# Designing a nanobody against an Opitutaceae metallopeptidase family protein

A tryptophan sits in a loop of the target, a metallopeptidase family protein from Opitutaceae, with nonpolar side chains and a charged helix nearby. The nanobody described here was modelled against this site. Every structure and every effect on binding came from computation, and none was measured.

Target sequence, possibly one domain of the protein: MTLNDLRKIAAAEISATIAELSPPLRPHAERIPVLCHDHPSPEILGAEFEPDILGLFVGPAHGDSIGDEVGPPTQILLFLSNLWDYAEHDRETFLDEVHITYLHELGHYFGWDEDDLAERDLD

Starting nanobody: QVQLQESGGGLVQPGGSLRLSCAASGSISSFKAFGWYRQPPGKQREWVATIISEDLIDYADSVKGRFAISRDNAKNTVYLQMNDLKPEDTAVYYCNAGFFFDNSWGQGTQVTVSS

The two are predicted to dock like this:
């Protein structure tokens, strides 16, 4: 599997996941960009994150925007090589993990805590 | 098992206002997001507004600035305030409660905007 192959199947899985979301969530989810990277860059990691993270929600929570801010736009990042390695290079496991990781980060954007996510098996 | 009941629909002249209510009963703690949808005559159901929290509210472009969604947790009720109504707002209005993949629909309330 090349990185381009991983991007194609991940994009299809994310689209299917969004289409299954409950009606109140789907329009919101459709507006949040999902960017697939190979690995997290040093700028993304900073001092806070491990290099093997699978995904990340970035940007202002709750759609907050204050005047002259310089922060990153709201988006969800998926790290395809980390996901592929985590799935032990198994396609079906990779797609399952793309599904779970996307929903987990989307839950953070919605302001839901780890107990809420665990209630739906997304922890 | 959430049951949703819409009310507040009716006949109104263009430029008028209505407030729709969606009363929730049953296992309401199971759902975190609420939305309003409408089905105009001869058309497919379309999204109108979503409320996830006080700070996470969104609207379809066609209603932005005229409609306001709100929630009263004490009454377990979601509202849709509709102002400056137009004939194209004529539809059956439905509410939906959701959390990820789980959801429940109400039965709908008719709104008719006609002179």

Numbering runs sequentially along each chain and follows no antibody scheme. In the starting model, that tryptophan, target W112, touched K32 in the binder's CDR1 and F99 and F100 in its CDR3. CDR2 lay against target H28 and F110, while framework residues met target P23 and P27. Each mutant was made from the best design so far, called the parent, and was compared with it.

Mutant 1. The first substitutions were D58->I/A97->D. Binder D58, in CDR2, had rested on target H28 and formed a salt bridge with target R31, while A97, in CDR3, had only grazed target P24. Predicted binding improved, and this mutant became the parent. The binder settled into a shifted pose, with I58 against target P24 and D97 in a salt bridge with target R120, and CDR1 gained contacts with target E119. Isoleucine suits a nonpolar proline ring and aspartate complements arginine, so either substitution or both could have contributed.

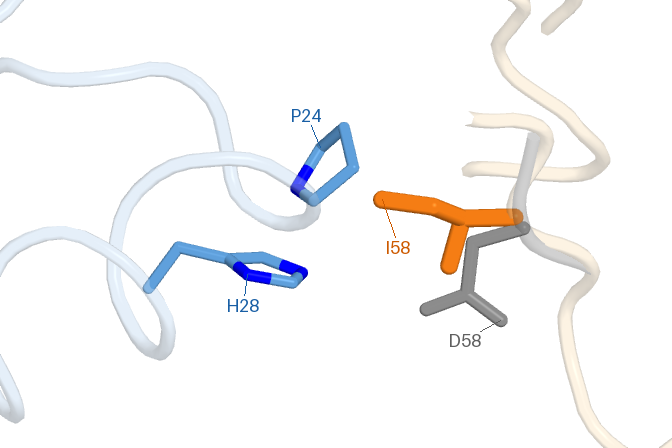
D58->I near target P24 and H28, with the earlier binder laid onto the new pose, the old side chain gray, the new one orange and target residues blue. Throughout, dashed lines are the polar contacts of just the one model drawn; the text counts only contacts that most of the models share.

Mutant 2. I28->F/S30->Y placed two aromatic rings in CDR1. Binder I28 had lain against target E119 and R120, and S30 had lightly brushed those two and target D116. The pair was expected to hurt binding and was dropped. F28 kept the same partners, Y30 found no lasting contact, and binder K32 lost its salt bridge to target D113. The added bulk may have disturbed the loop while offering nothing new.

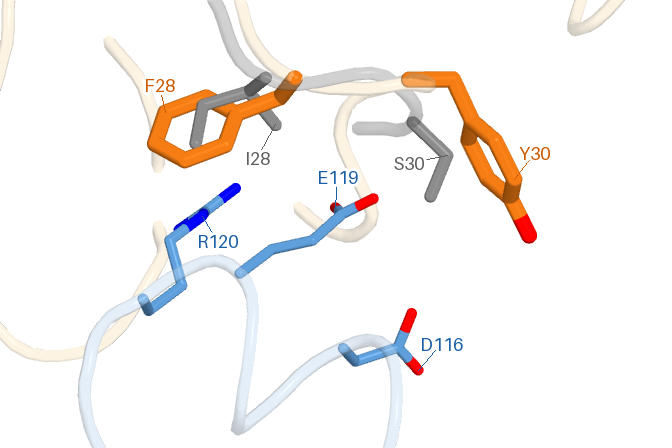
I28->F/S30->Y beside target D116, E119 and R120.

Mutant 3. S29->N/K32->L/F100->N altered CDR1 and CDR3. Binder S29 had hydrogen-bonded to target E119, and K32 had formed salt bridges with target D113 and D116. Binder F100 had occupied a hydrophobic patch made of target L21, L103, L106, F110, W112 and L122. Predicted binding fell sharply, and the binder could not be placed reliably. Losing either the charge or the nonpolar ring could explain this, but their effects could not be separated here.

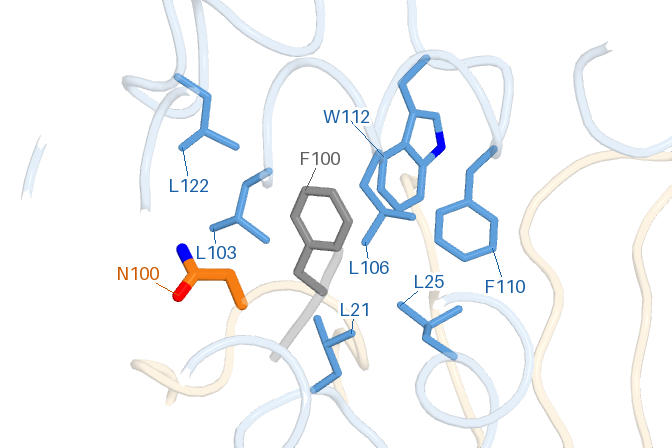
F100->N, laid onto the parent's pose, among target L21, L103, F110, W112 and their neighbours.

Mutant 4. S27->R lengthened a CDR1 residue that had made only glancing contact with target E119. Predicted binding was greatly reduced. No dependable pose emerged, so contacts did not explain the loss. Putting a positive charge near an acidic helix was evidently no guarantee of a useful salt bridge.

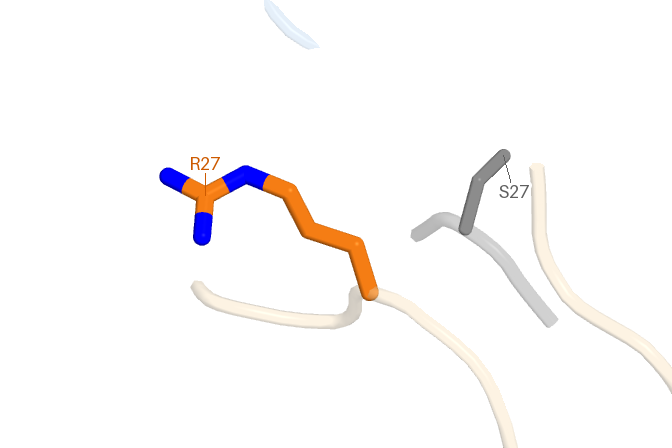
S27->R, with no target residue close enough to be drawn.

Mutant 5. In S29->L/L56->A, CDR1 gave up a hydroxyl that had bonded to target E119, and CDR2 gave up a leucine that had touched target H62 and F110. The combination was expected to hurt badly, and the model found no convincing arrangement for the complex. Alanine may have been too short to cover the two target rings, although the substitution at binder position 29 could also have mattered.

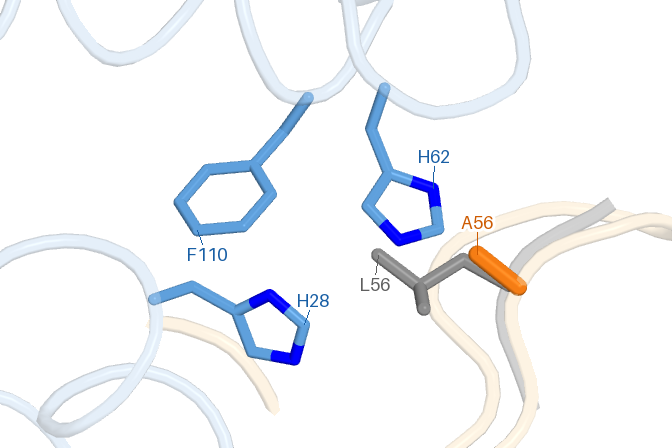
L56->A, laid onto the parent's pose, with target H28, H62 and F110.

Mutant 6. K32->Y replaced the CDR1 lysine that had leaned on target W112 while pairing with target D113 and D116. Computed binding dropped steeply, leaving the pose uncertain. Lysine offers a hydrocarbon stem to a tryptophan and a charged tip to carboxylates. Tyrosine, broader and neutral, probably could not serve both roles.

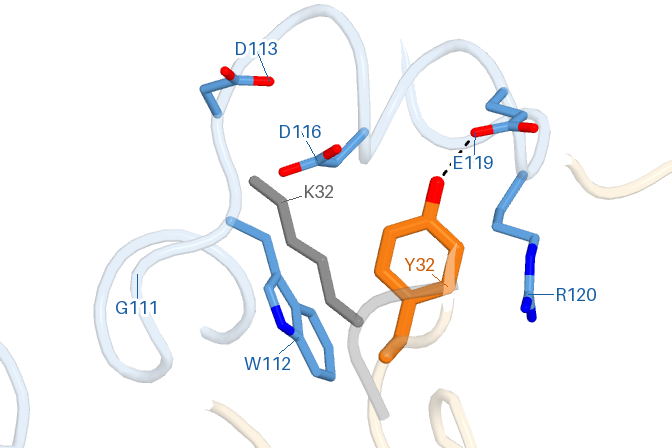
K32->Y near target W112, D113, D116 and adjacent residues.

Mutant 7. L56->H/F100->I changed the CDR2 leucine beside target H62 and F110, along with the CDR3 ring in the hydrophobic patch. Predicted binding was reduced, so the parent stayed. H56 kept only target H62, and I100 touched only target L103. As the pose shifted, binder F99 took over the backbone hydrogen bond that F100 had made with target S22, and CDR1 lost several contacts. The more polar histidine, the branched isoleucine or both may have fitted less well.

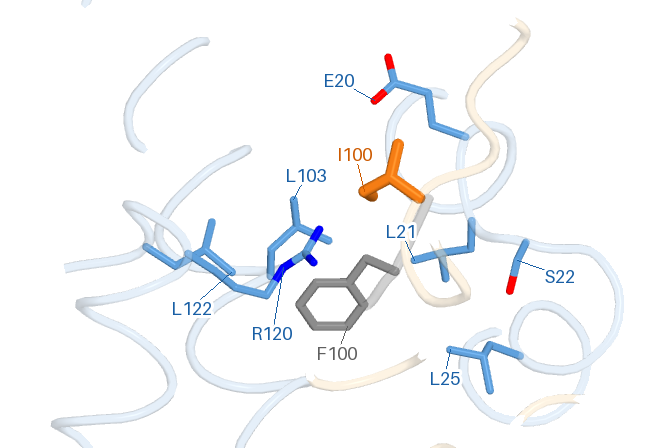
F100->I with target L21, S22, L103 and surrounding residues.

Mutant 8. S53->T added one methyl group to a CDR2 serine that had just skimmed target F110. The result was a large reduction in predicted binding, with no trustworthy pose. So faint a contact did not account for it. One possibility is that threonine, which branches next to the backbone, did not suit the shape of the loop.

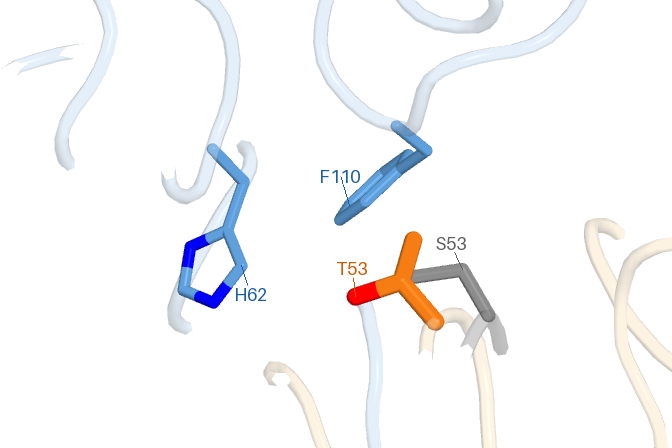
S53->T near target H62 and F110.

Mutant 9. Both substitutions in S30->N/K32->L lay in CDR1, where S30 had sat at the fringe of the target's charged helix and K32 had paired with target D113 and D116. Predicted binding was much reduced. L32 still touched target W112 and D116 but could form no salt bridge. N30 made a backbone hydrogen bond to target R120, while binder I28 and S29 lost contacts with the helix. This suggested that nonpolar contact alone could not replace the lysine.

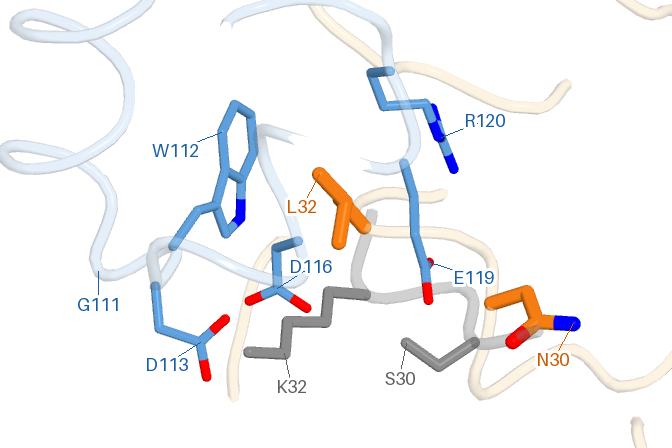
S30->N/K32->L facing target W112, D113, D116, E119 and R120.

Mutant 10. S29->R replaced the CDR1 serine that had bonded to target E119 through both its backbone and its side chain. Predicted binding was essentially unchanged, and the parent was retained. R29 preserved the backbone bond and gained no salt bridge. The serine hydroxyl therefore seemed dispensable, and the position appeared to have room for a long side chain.

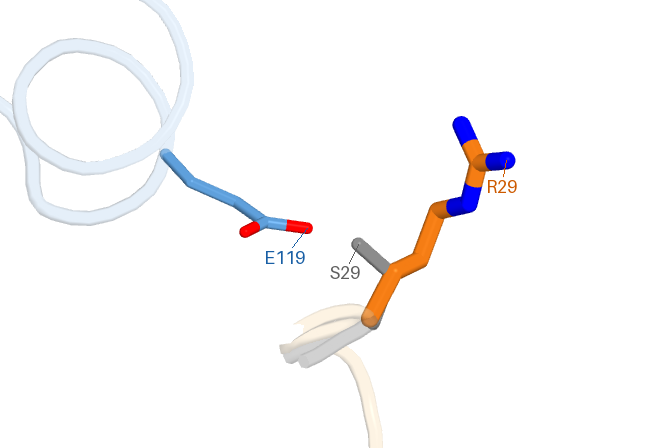
S29->R beside target E119.

Mutant 11. A33->Y/F101->S enlarged a CDR1 alanine that had sat against target W112 and shrank a CDR3 phenylalanine that had covered target E20, L21 and L103. Together they were expected to hurt severely, and no reliable complex was obtained. Tyrosine may have crowded the tryptophan, or serine may have left nonpolar surface uncovered. Neither was tested alone.

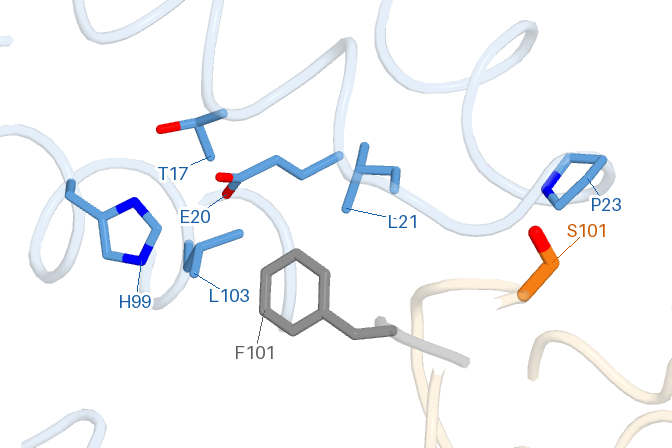
F101->S, laid onto the parent's pose, near target E20, L21, L103 and their neighbours.

Mutant 12. K32->M/D97->I/D102->G removed three charges from the binder. K32 had paired with target D113 and D116, D97 had paired with target R120, and D102, in CDR3, had touched target S22. Modelled binding was strongly reduced, and the binder's placement was unresolved. Loss of the salt bridges was a plausible cause, though glycine could also have loosened CDR3.

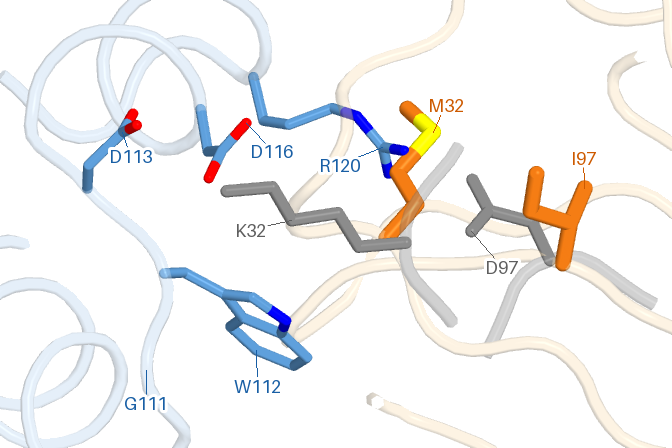
K32->M/D97->I, laid onto the parent's pose, with target W112, D113, D116 and R120.

Mutant 13. K32->M was next made alone, at the position that had spanned target W112, D113 and D116. It too caused a large fall in predicted binding and gave no credible pose. Methionine resembles lysine in being long and flexible but is uncharged, making this the clearest sign that the positive charge mattered. The tyrosine and leucine mutants fitted the same reading.

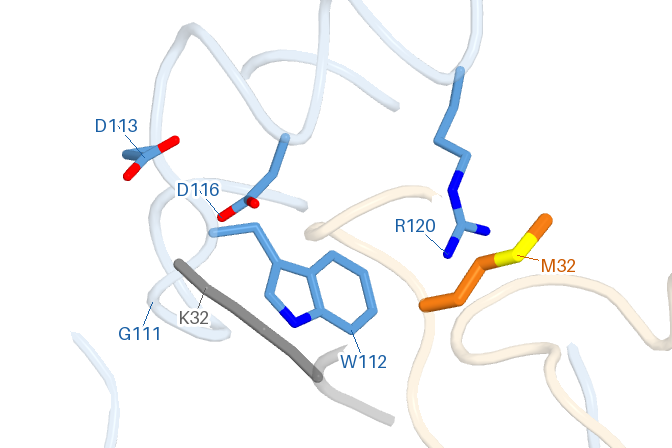
K32->M, laid onto the parent's pose, beside target W112, D113 and D116.

Mutant 14. F100->D put a carboxylate where the CDR3 ring had nestled among target leucines, F110 and W112. Predicted binding was far poorer, and the model could not settle on a pose. Burying a charge strips away its water, and this nonpolar patch probably offered little in return.

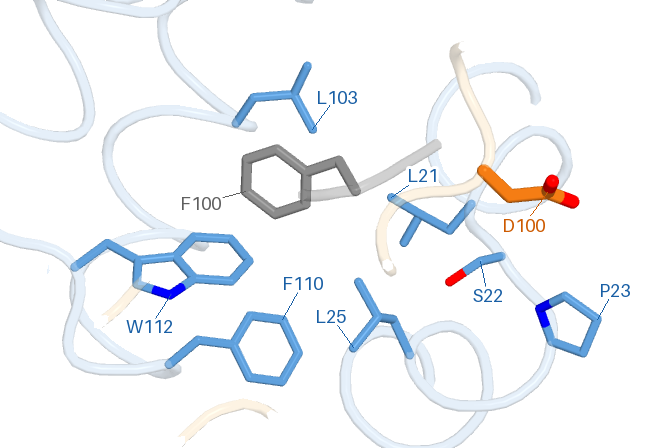
F100->D, laid onto the parent's pose, among target L21, L25, L103, F110 and W112.

Mutant 15. F100->L exchanged the same ring in the hydrophobic patch for a smaller aliphatic side chain. Predicted binding improved, making this the new parent. L100 touched only target L21 and L103, but the pose shifted and binder F99 moved into the patch. Binder G98 and F99 made backbone hydrogen bonds to target S22, while I28 and S29 lost contacts with the charged helix. The gain probably came from this rearrangement. Mutant 7 had shifted similarly without benefit, perhaps because of isoleucine's shape or the accompanying histidine.

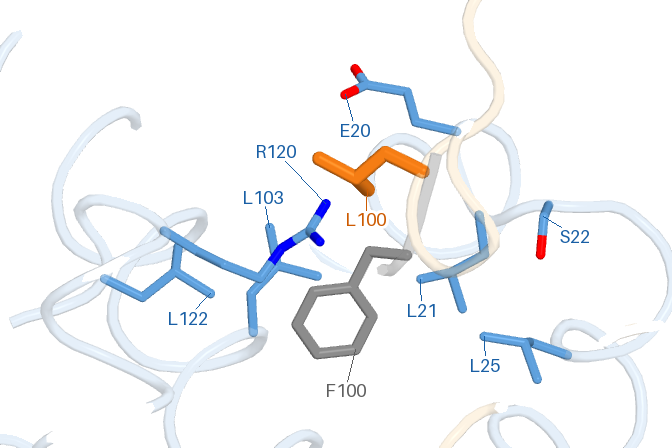
F100->L with target L21, S22, L103 and surrounding residues.

Mutant 16. L56->K/F99->K/L100->F introduced two lysines and restored the ring at binder position 100. L56 had touched target H62 and F110, F99 had filled the hydrophobic patch, and L100 had met target L21 and L103. The set was expected to hurt greatly and yielded no well-defined complex. Both lysines replaced side chains facing largely nonpolar surface, a likely cost that the restored phenylalanine did not offset.

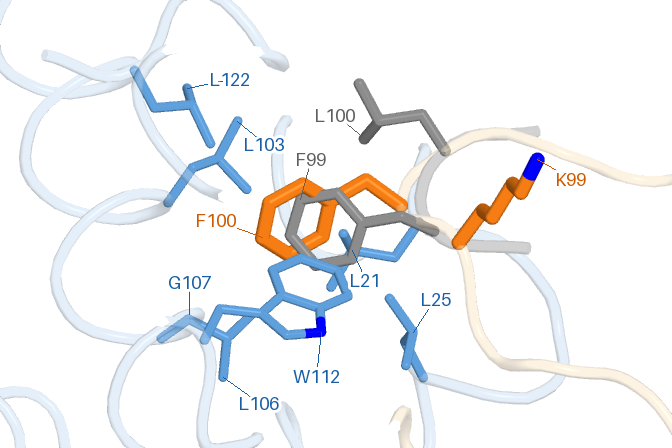
F99->K/L100->F near target L21, L25, L103, L106, W112 and L122.

Mutant 17. D97->S removed the CDR3 carboxylate that had paired with target R120. Predicted binding was markedly reduced, by a wide margin. S97 merely brushed target P24, and the pose moved: CDR2 gained contacts with target H28 and H62, while binder A33 left target W112 and binder W47 left target P24. Because this substitution stood alone, it suggested that the salt bridge helped hold the whole binder in position.

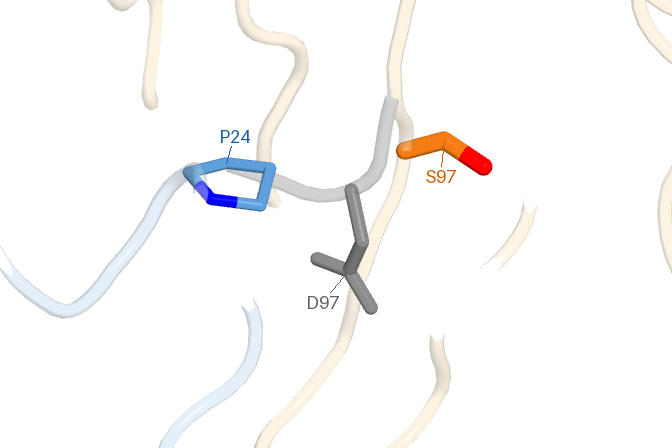
D97->S near target P24, with the parent laid onto the new pose.

Mutant 18. S29->I/I52->M/L56->F changed one CDR1 residue and two in CDR2. In this parent, S29 had scarcely reached target E119, I52 had lain on target L25, F110 and W112, and L56 had touched target H62 and F110. The combination was expected to help and was kept. I29 rested against target E119, and M52 retained its predecessor's partners, including a backbone hydrogen bond to target W112. F56 reached target L25 and H28 as well, and binder S53 gained a hydrogen bond to the backbone of target F110. Broader nonpolar coverage was a likely reason, though no single substitution could be credited.

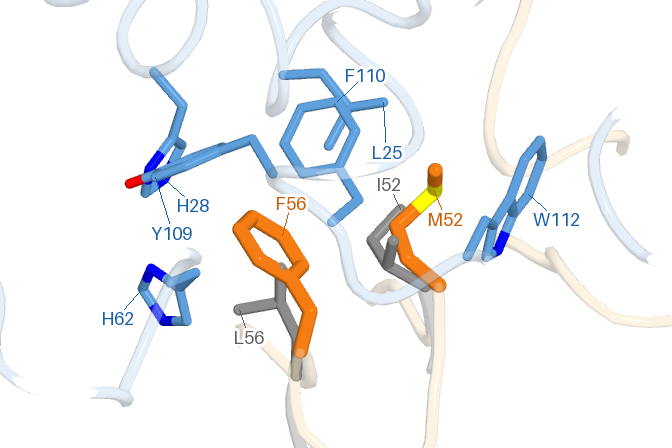
I52->M/L56->F against target L25, H28, H62, Y109, F110 and W112.

Mutant 18 was the best design overall. It carried S29->I/I52->M/L56->F/D58->I/A97->D/F100->L, and its predicted binding was greatly improved over the start, with a confidently modelled interface.

Final nanobody: QVQLQESGGGLVQPGGSLRLSCAASGSIISFKAFGWYRQPPGKQREWVATIMSEDFIIYADSVKGRFAISRDNAKNTVYLQMNDLKPEDTAVYYCNDGFLFDNSWGQGTQVTVSS

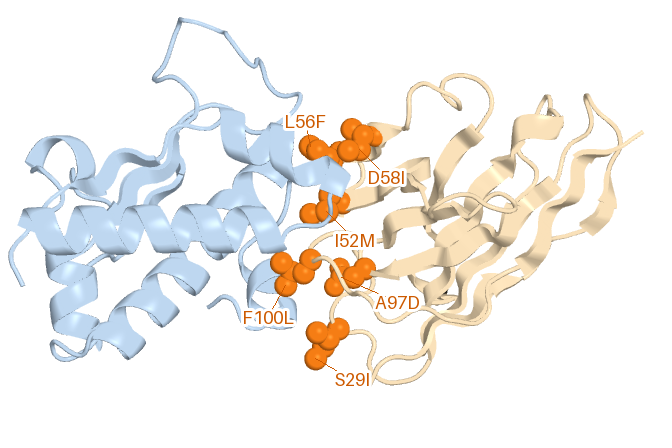
The whole final complex, with the target pale blue, the binder pale orange and the side chains that differ from the start shown as orange spheres.

The predictions favored a binder that combined a hydrophobic anchor with two salt bridges. The anchor was a CDR3 phenylalanine, finally F99, set among target L21, L103, F110, W112 and L122. A leucine was preferred beside it at binder position 100, and the CDR3 backbone bonded to target E20 and S22. The salt bridges called for a positive side chain at binder position 32, facing target D116, and a negative one at position 97, facing target R120.

Around this core, the models favored nonpolar side chains at binder positions 52 and 56 over target L25 and F110, and at position 58 against target P24, although that evidence came from combined substitutions. Binder position 29 accepted varied side chains, whereas positions 27 and 53 fared better as serine than with the one replacement tried at each. The predictions argued against neutralizing either salt bridge or putting polar or charged groups into the hydrophobic patch and, less certainly, against crowding CDR1 with aromatic rings.